# Nanobody changes on the strands of a C40 peptidase

The surface this nanobody covers is a patch of β-strands and neighbouring loops on a C40 family peptidase from Clostridium perfringens. It is largely hydrophobic, with charged side chains scattered around it. All structures and outcomes here come from model predictions, not from experiments.

Target sequence: SSVTTWSLLELGRAVPPSEMKRGDLLFFDTAGRNGHVGIWLGDGKFLNDSSSKGVSIGDLNSPYWKSNFNGNVRRIIE

Starting nanobody: DVQLVESGGGLVQPGGSLRLSCAASESISSTDIMAWYRQGPGEQRELVAVITALGITFYADSVKGRFTISRDNAKNMVYLLMSNLRPEDTAVYYCNRVLSDPWGQGTQVTVSS

Folding the sequences together gives this model.
Amino acid sequence: SSVTTWSLLELGRAVPPSEMKRGDLLFFDTAGRNGHVGIWLGDGKFLNDSSSKGVSIGDLNSPYWKSNFNGNVRRIIE
Amino acid sequence: DVQLVESGGGLVQPGGSLRLSCAASESISSTDIMAWYRQGPGEQRELVAVITALGITFYADSVKGRFTISRDNAKNMVYLLMSNLRPEDTAVYYCNRVLSDPWGQGTQVTVSS
Repeated sequence: SSVTTWSLLELGRAVPPSEMKRGDLLFFDTAGRNGHVGIWLGDGKFLNDSSSKGVSIGDLNSPYWKSNFNGNVRRIIE
Repeated sequence: DVQLVESGGGLVQPGGSLRLSCAASESISSTDIMAWYRQGPGEQRELVAVITALGITFYADSVKGRFTISRDNAKNMVYLLMSNLRPEDTAVYYCNRVLSDPWGQGTQVTVSS
């Protein structure tokens, strides 16, 4: 559900996408605005947790994820 | 380079349990995202479980509810507690930082009656 992703937007600090590093939270509009979250791994990849497969590796450069990434990034661990 | 040594595998009956251990040769960074992978005969290596620096865990659907990943940063250890094992869990299990090289030798888990 997208409800829990909204509370995650209040955690840590906002980070510009150009400064993303491993461990940062990335937000996507796949289930409504900020409806999905991933964890940045570097090199174009992020951890994804889908209802159909569980944990998997997503590619931010794929057309699907690129178009749904909304630019919101949060850093929880400094 | 951090070297990772997997252990704890073995032969177990269906329904059994095993605890796998992953010893790191150097301190595991508090920001590292650690994972267990497995590779069955003739299969590609697949991601099984992930634990973030904050201790948040994620699992492949095939192991959810049966496997538990944990970490002990003070001891440079990552663990995978496997319960209710099934024949399809038979594989070489590897520990690594997510999307990292190189790989250790792994530890063989064989589930057979």

Numbering runs sequentially along each chain, with no antibody scheme. The target's strands present I39, L41, L47, V55 and I57, along with K45, D49 and K53, while its loops supply R22, I76 and I77. Both chains have an L47, so watch which is meant. Each trial alters the current lead, initially the starting nanobody, and is compared with it.

## Trial 1: L54->Q and F58->R

This variant shows greatly reduced predicted binding. Both positions lie in CDR2, where L54 rests against target I76 and I77, and F58 covers target I39, D49 and V55. After the changes, the model cannot place the nanobody reliably. Polar side chains probably suit these mostly nonpolar partners poorly, though we cannot separate the two effects.

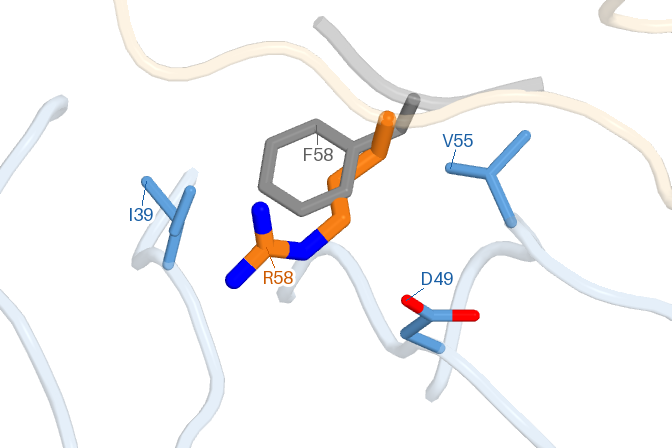
F58->R near target I39, D49 and V55, with the old side chain in gray, the new one in orange and target residues in blue. These views use one predicted model apiece and draw its polar contacts as dashes; the text follows the consensus of the predictions, so the two can differ.

## Trial 2: I33->Y and F58->R

Against the current lead, modelled binding is far weaker. I33, in CDR1, only grazes target R22, G23, I39, W40, L41 and L47. That might suggest room for a ring, and arginine at 58 might seem a partner for target D49, but no dependable complex emerges. Either change could be responsible.

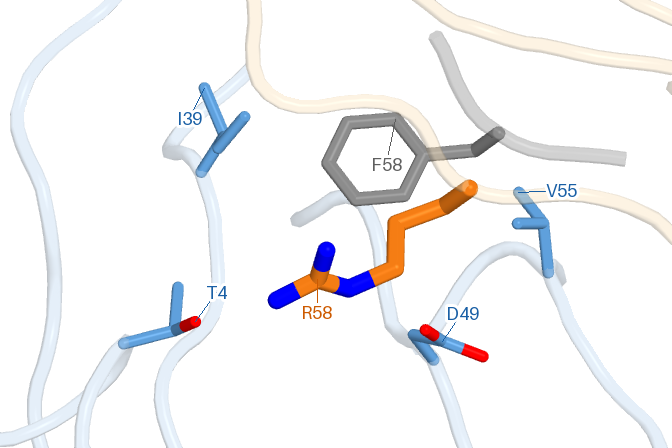
F58->R beside target I39, D49 and V55.

## Trial 3: L99->Y

In silico, this change should leave affinity about where it is. In CDR3, L99 lies against target L41 and K45. Tyrosine keeps K45 and exchanges L41 for I57, while the binder's framework L47 loses touch with I57. This looks like an even trade of nonpolar contacts, and the lead keeps its leucine.

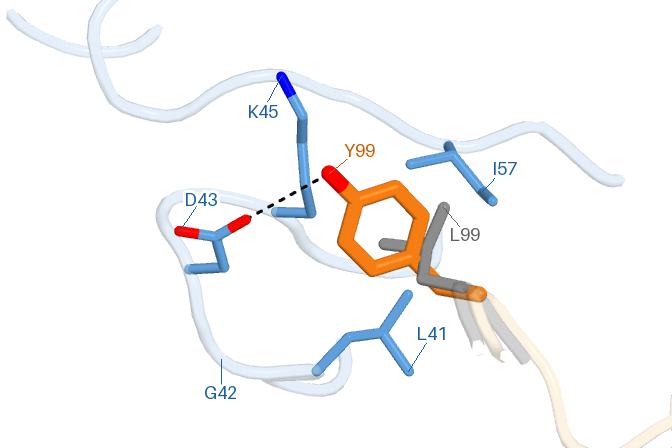
L99->Y among target L41, K45 and I57.

## Trial 4: I33->W and Y59->M

Computed affinity is much lower than the current lead's. Y59, in CDR2, forms a backbone-to-backbone hydrogen bond with target V55, which methionine could in principle also make. Crowding by tryptophan at 33 is therefore a plausible cause, but the variant has no trustworthy placement in which to check this.

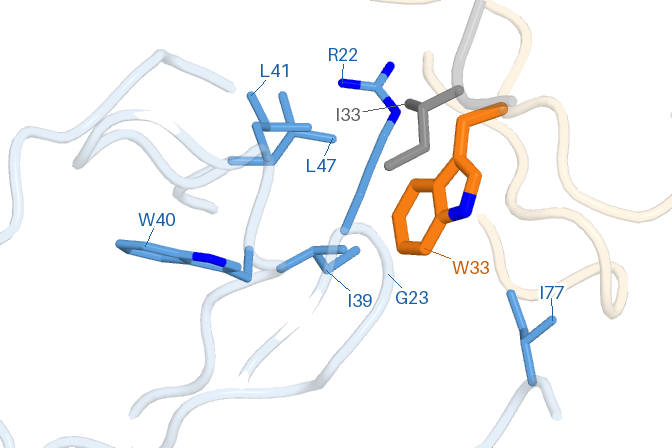
I33->W facing target R22, G23, I39, W40, L41 and L47.

## Trial 5: I33->W and F58->N

The model marks this pair as likely a far poorer binder, and its position on the target is uncertain. Tryptophan adds bulk where I33 made only light contact, while asparagine removes the ring covering target I39 and V55. Crowding and lost hydrophobic burial are both reasonable readings.

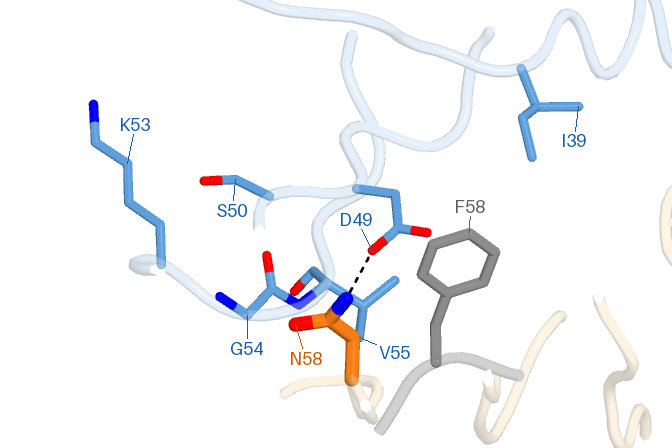
F58->N near target I39, D49 and V55.

## Trial 6: I33->V and V98->L

This variant shows a steep fall in predicted binding. V98, in CDR3, touches target L41 and hydrogen-bonds through its backbone to target R22. Both changes conserve hydrophobicity, one removing a carbon and the other adding one, yet the model finds no convincing arrangement. Shape may matter closely at one or both positions.

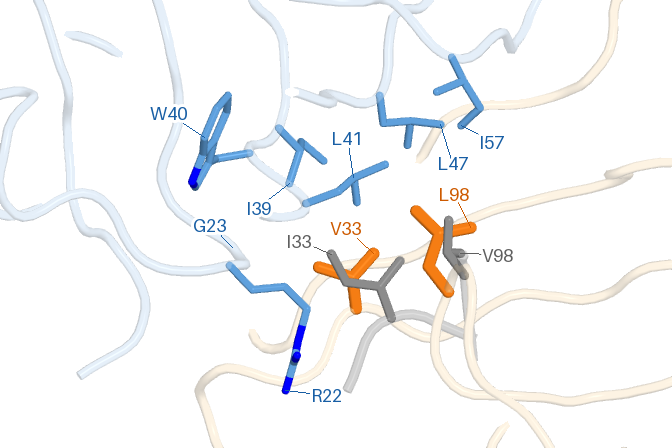
V98->L and I33->V near target R22, I39, L41 and L47.

## Trial 7: L54->F and Y59->E

Compared with the current lead, predicted binding is weaker, and the docking is unreliable. Phenylalanine is larger and flatter than the leucine that meets target I76 and I77. Glutamate puts a charge on the residue whose backbone pairs with target V55. The old contacts do not tell us which change costs more.

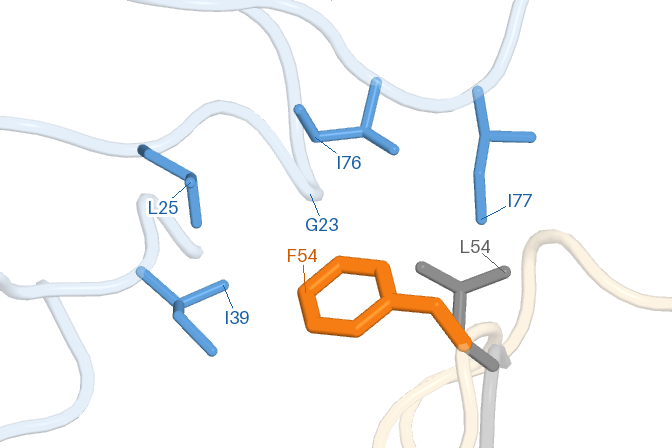
L54->F beside target I76 and I77.

## Trial 8: T31->Y and F58->N

In silico, these changes should lower affinity sharply. T31, in CDR1, just brushes target I77, and with no credible complex we cannot say whether tyrosine reaches further. Every polar replacement of F58 so far accompanies a large loss. That suggests a need for nonpolar cover of target V55 or I39, although each came with a second change.

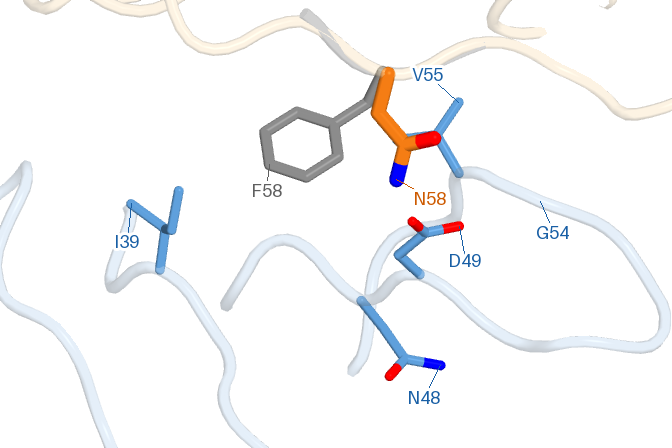
F58->N near target I39, D49 and V55, with the variant overlaid on the earlier design's pose.

## Trial 9: V50->W

Predicted affinity falls far below that of the current lead. V50, in CDR2, sits against target L47, and tryptophan here is enough to leave the binding geometry unresolved. Both side chains are hydrophobic, so size is the likelier problem: an indole probably cannot fit the space a valine fills.

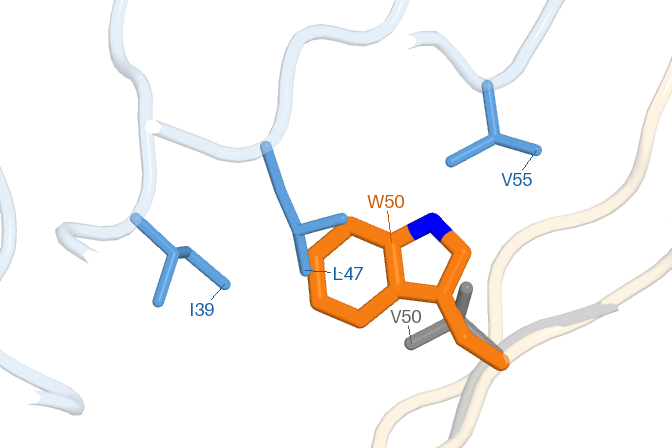
V50->W near target I39, L47 and V55, with the variant superimposed on the earlier design's pose.

## Trial 10: A53->Q

This change gives a binder predicted to be on par with the current lead. A53, in CDR2, makes only glancing contact with target I77. Glutamine settles against I77 and hydrogen-bonds to the backbone of target G23. The cost of ordering and dehydrating a flexible polar side chain may cancel these gains, and the change is not kept.

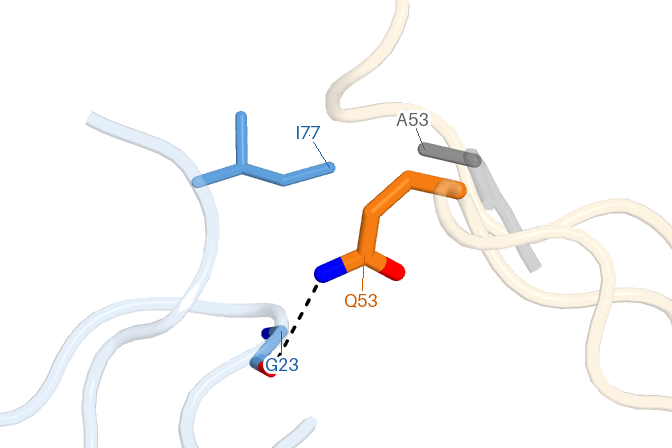
A53->Q with target G23 and I77.

## Trial 11: V98->F

The variant shows much reduced binding in the model, with no well-defined complex. Valine combines contact to target L41 with a backbone hydrogen bond to target R22. A bulky ring may push CDR3 away and disturb both.

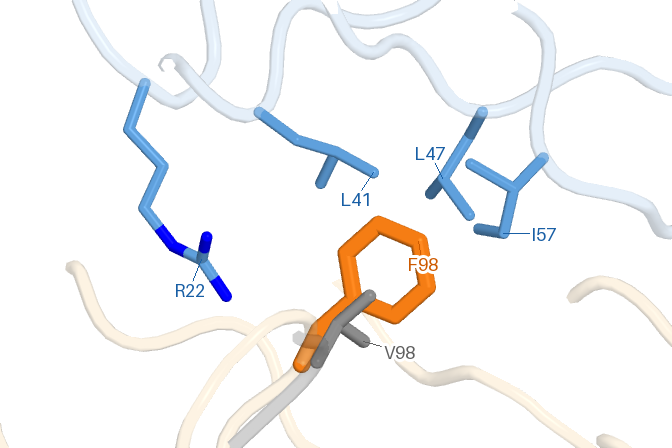
V98->F near target R22, L41 and L47, with the variant laid over the earlier design's pose.

## Trial 12: A53->W and F58->Y

Relative to the current lead, computed binding is weaker. W53 lies against target I77, and Y58 keeps the phenylalanine's partners while adding target L47. Binder L47 also gains target S56, but binder L54 loses target I76. Tryptophan may displace its neighbour, or the tyrosine hydroxyl may be costly to bury. Either way, extra contacts need not improve a design.

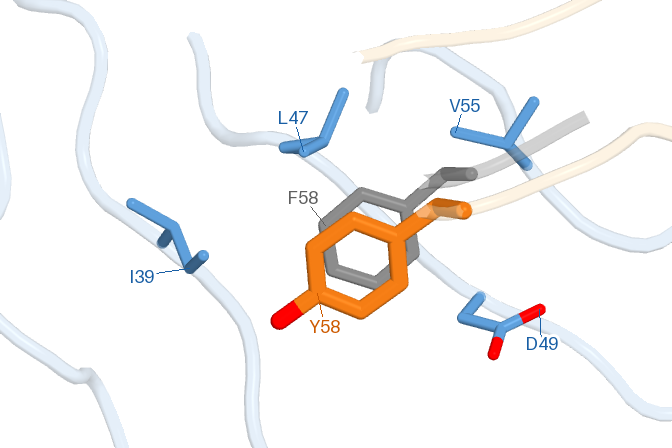
F58->Y against target I39, L47, D49 and V55.

## Trial 13: V98->L

In silico, this change should lower affinity greatly. Leucine alone leaves the nanobody without a reliable placement, so it could account for trial 6 without I33->V. Together with the phenylalanine result, this suggests that the site by target L41 and R22 needs valine's compact, β-branched shape.

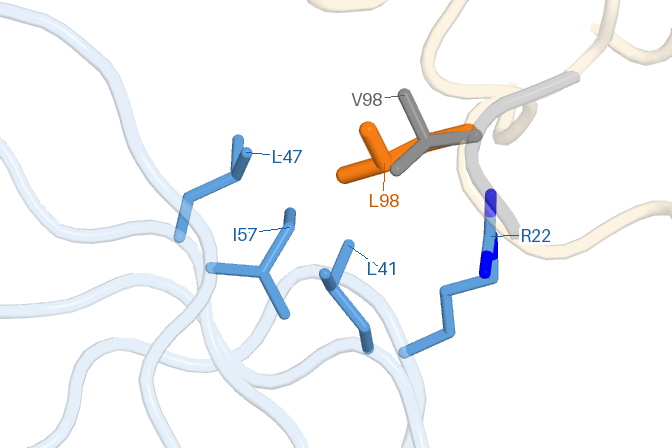
V98->L near target R22, L41 and L47, with the variant overlaid on the earlier design's pose.

## Trial 14: L99->D

Predicted affinity is higher than the current lead's. Aspartate gives up leucine's contact with target L41, but stays against target K45 and forms a salt bridge with it. Binder L47 again loses target I57. Tyrosine incurred the same losses with no net benefit, so the charge pairing is the likely source of this gain. The D99 variant becomes the current lead.

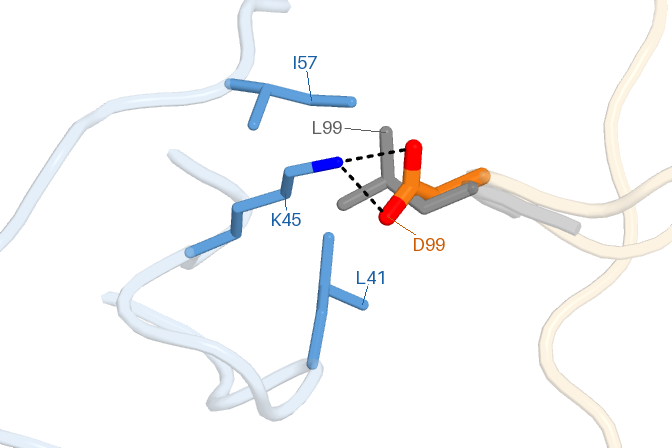
L99->D among target L41, K45 and I57.

## Trial 15: I33->V and D99->Y

This pair is likely a much poorer binder, according to the model, and cannot be docked with confidence. Tyrosine forfeits the salt bridge to target K45. However, the variant of trial 3 held its place with Y99 and differs from this one only in keeping I33. We can infer that isoleucine's light contacts with target G23, I39, L41 and L47, or its support of CDR1, matter more than they appear to.

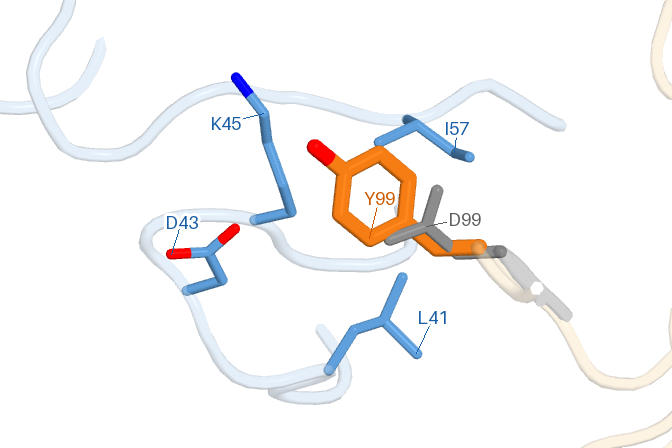
D99->Y near target L41, D43, K45 and I57.

## Trial 16: F58->Y and V98->R

This variant shows a large drop in predicted binding and no settled orientation. In the current lead, F58 meets target I39, L47, D49 and V55, as Y58 did in trial 12. Suspicion thus falls mainly on R98, which brings a long, positive side chain to the apparently tight site beside target L41 and the equally positive R22.

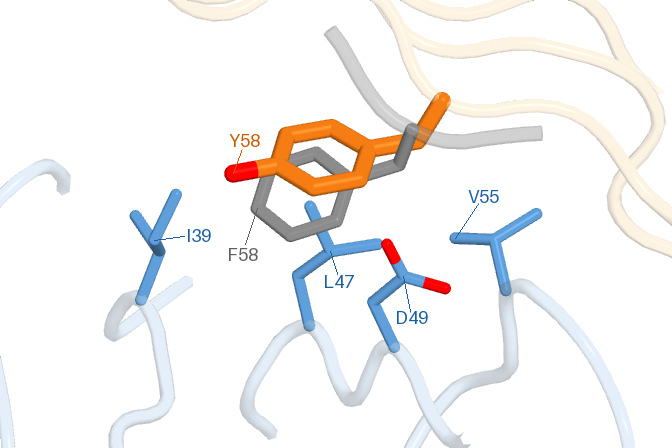
F58->Y beside target I39, L47, D49 and V55.

## Trial 17: T31->S

Set against the current lead, modelled binding is about equivalent. Serine lacks threonine's methyl group, and the faint touch on target I77 disappears with no lasting contact to replace it. That touch seems to contribute little. The lead retains T31.

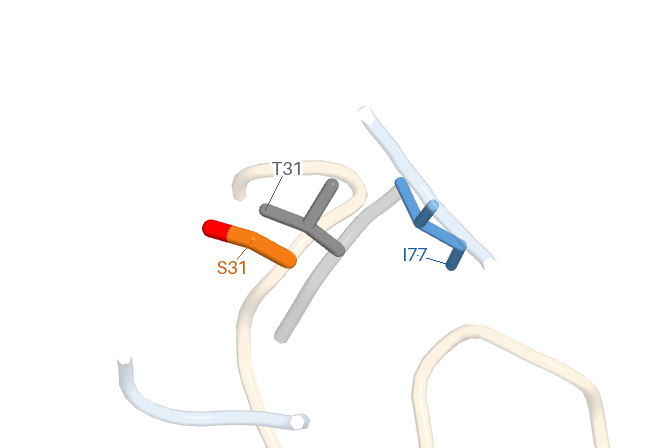
T31->S near target I77.

## Trial 18: D32->E and D99->E

In silico, these changes should hardly alter affinity. D32, in CDR1, has no persistent target contact, whereas the longer E32 forms a salt bridge with target R22. E99 preserves the bridge to target K45 and also reaches target I57. Either acid seems acceptable at 99, but the added contacts bring no evident benefit, and neither change is carried forward.

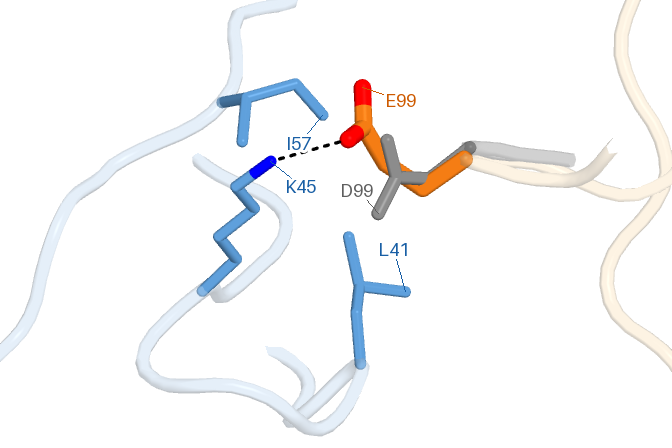
D99->E with target L41, K45 and I57.

## Trial 19: T31->P and F58->L

Computed affinity rises above that of the current lead. Proline rests against target I77, which threonine only skimmed, and the unchanged binder D32 now forms a salt bridge with target R22. Leucine keeps target V55 but gives up phenylalanine's contacts with I39, L47 and D49. Proline may stiffen CDR1 in a useful shape, and leucine may fit more easily, but the contacts cannot assign the credit. Both changes enter the lead.

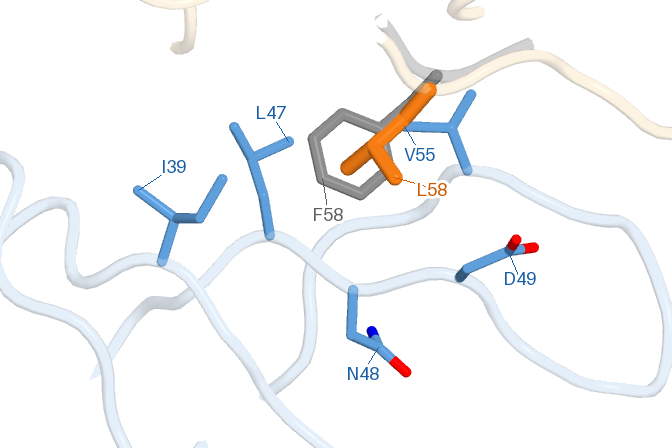
F58->L near target I39, L47, D49 and V55.

## What this target wants from a binder

The best design carries T31->P, F58->L and L99->D. Its interface is modelled with confidence, and it is predicted to bind far better than the starting nanobody.

Final sequence: DVQLVESGGGLVQPGGSLRLSCAASESISSPDIMAWYRQGPGEQRELVAVITALGITLYADSVKGRFTISRDNAKNMVYLLMSNLRPEDTAVYYCNRVDSDPWGQGTQVTVSS

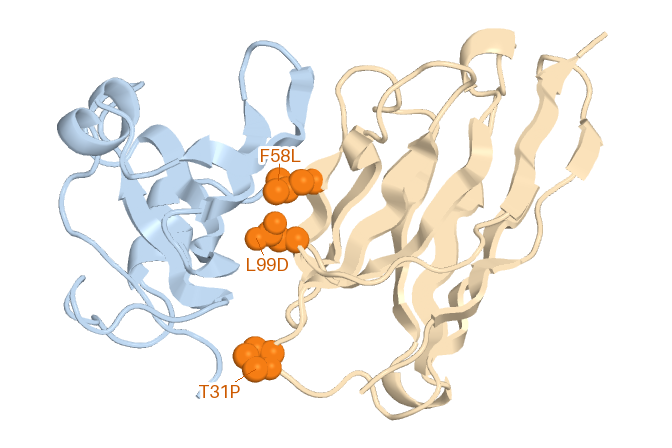
The whole final complex, with the target in pale blue, the binder in pale orange and the side chains changed from the start as orange spheres.

The predictions favor a hydrophobic core of modestly sized side chains. Binder I33, V50 and V98 meet target L47, with V98 also against L41. Binder L47, V50 and L58 cover target V55, while P31 and L54 take the loop bearing target I76 and I77. Backbone hydrogen bonds tie binder Y59 to target V55, D61 to K53 and G54, and V98 to R22.

Around this core, the predictions favor complementary charges, most clearly an acid at binder position 99 facing target K45. Binder D32 also pairs with target R22, and framework K64 with target D49. Like charges remain close, binder D61 to target D49 and binder R97 to target R22, but no trial tests their cost.

The clearest things to avoid are tryptophan at binder position 50 and larger side chains at 98. With less certainty, since the changes came in pairs, the predictions favor keeping isoleucine at 33, leucine at 54, tyrosine at 59 and a nonpolar residue at 58. Positions 31 and 53 accept some variation, but an added contact there or elsewhere does not by itself raise predicted affinity.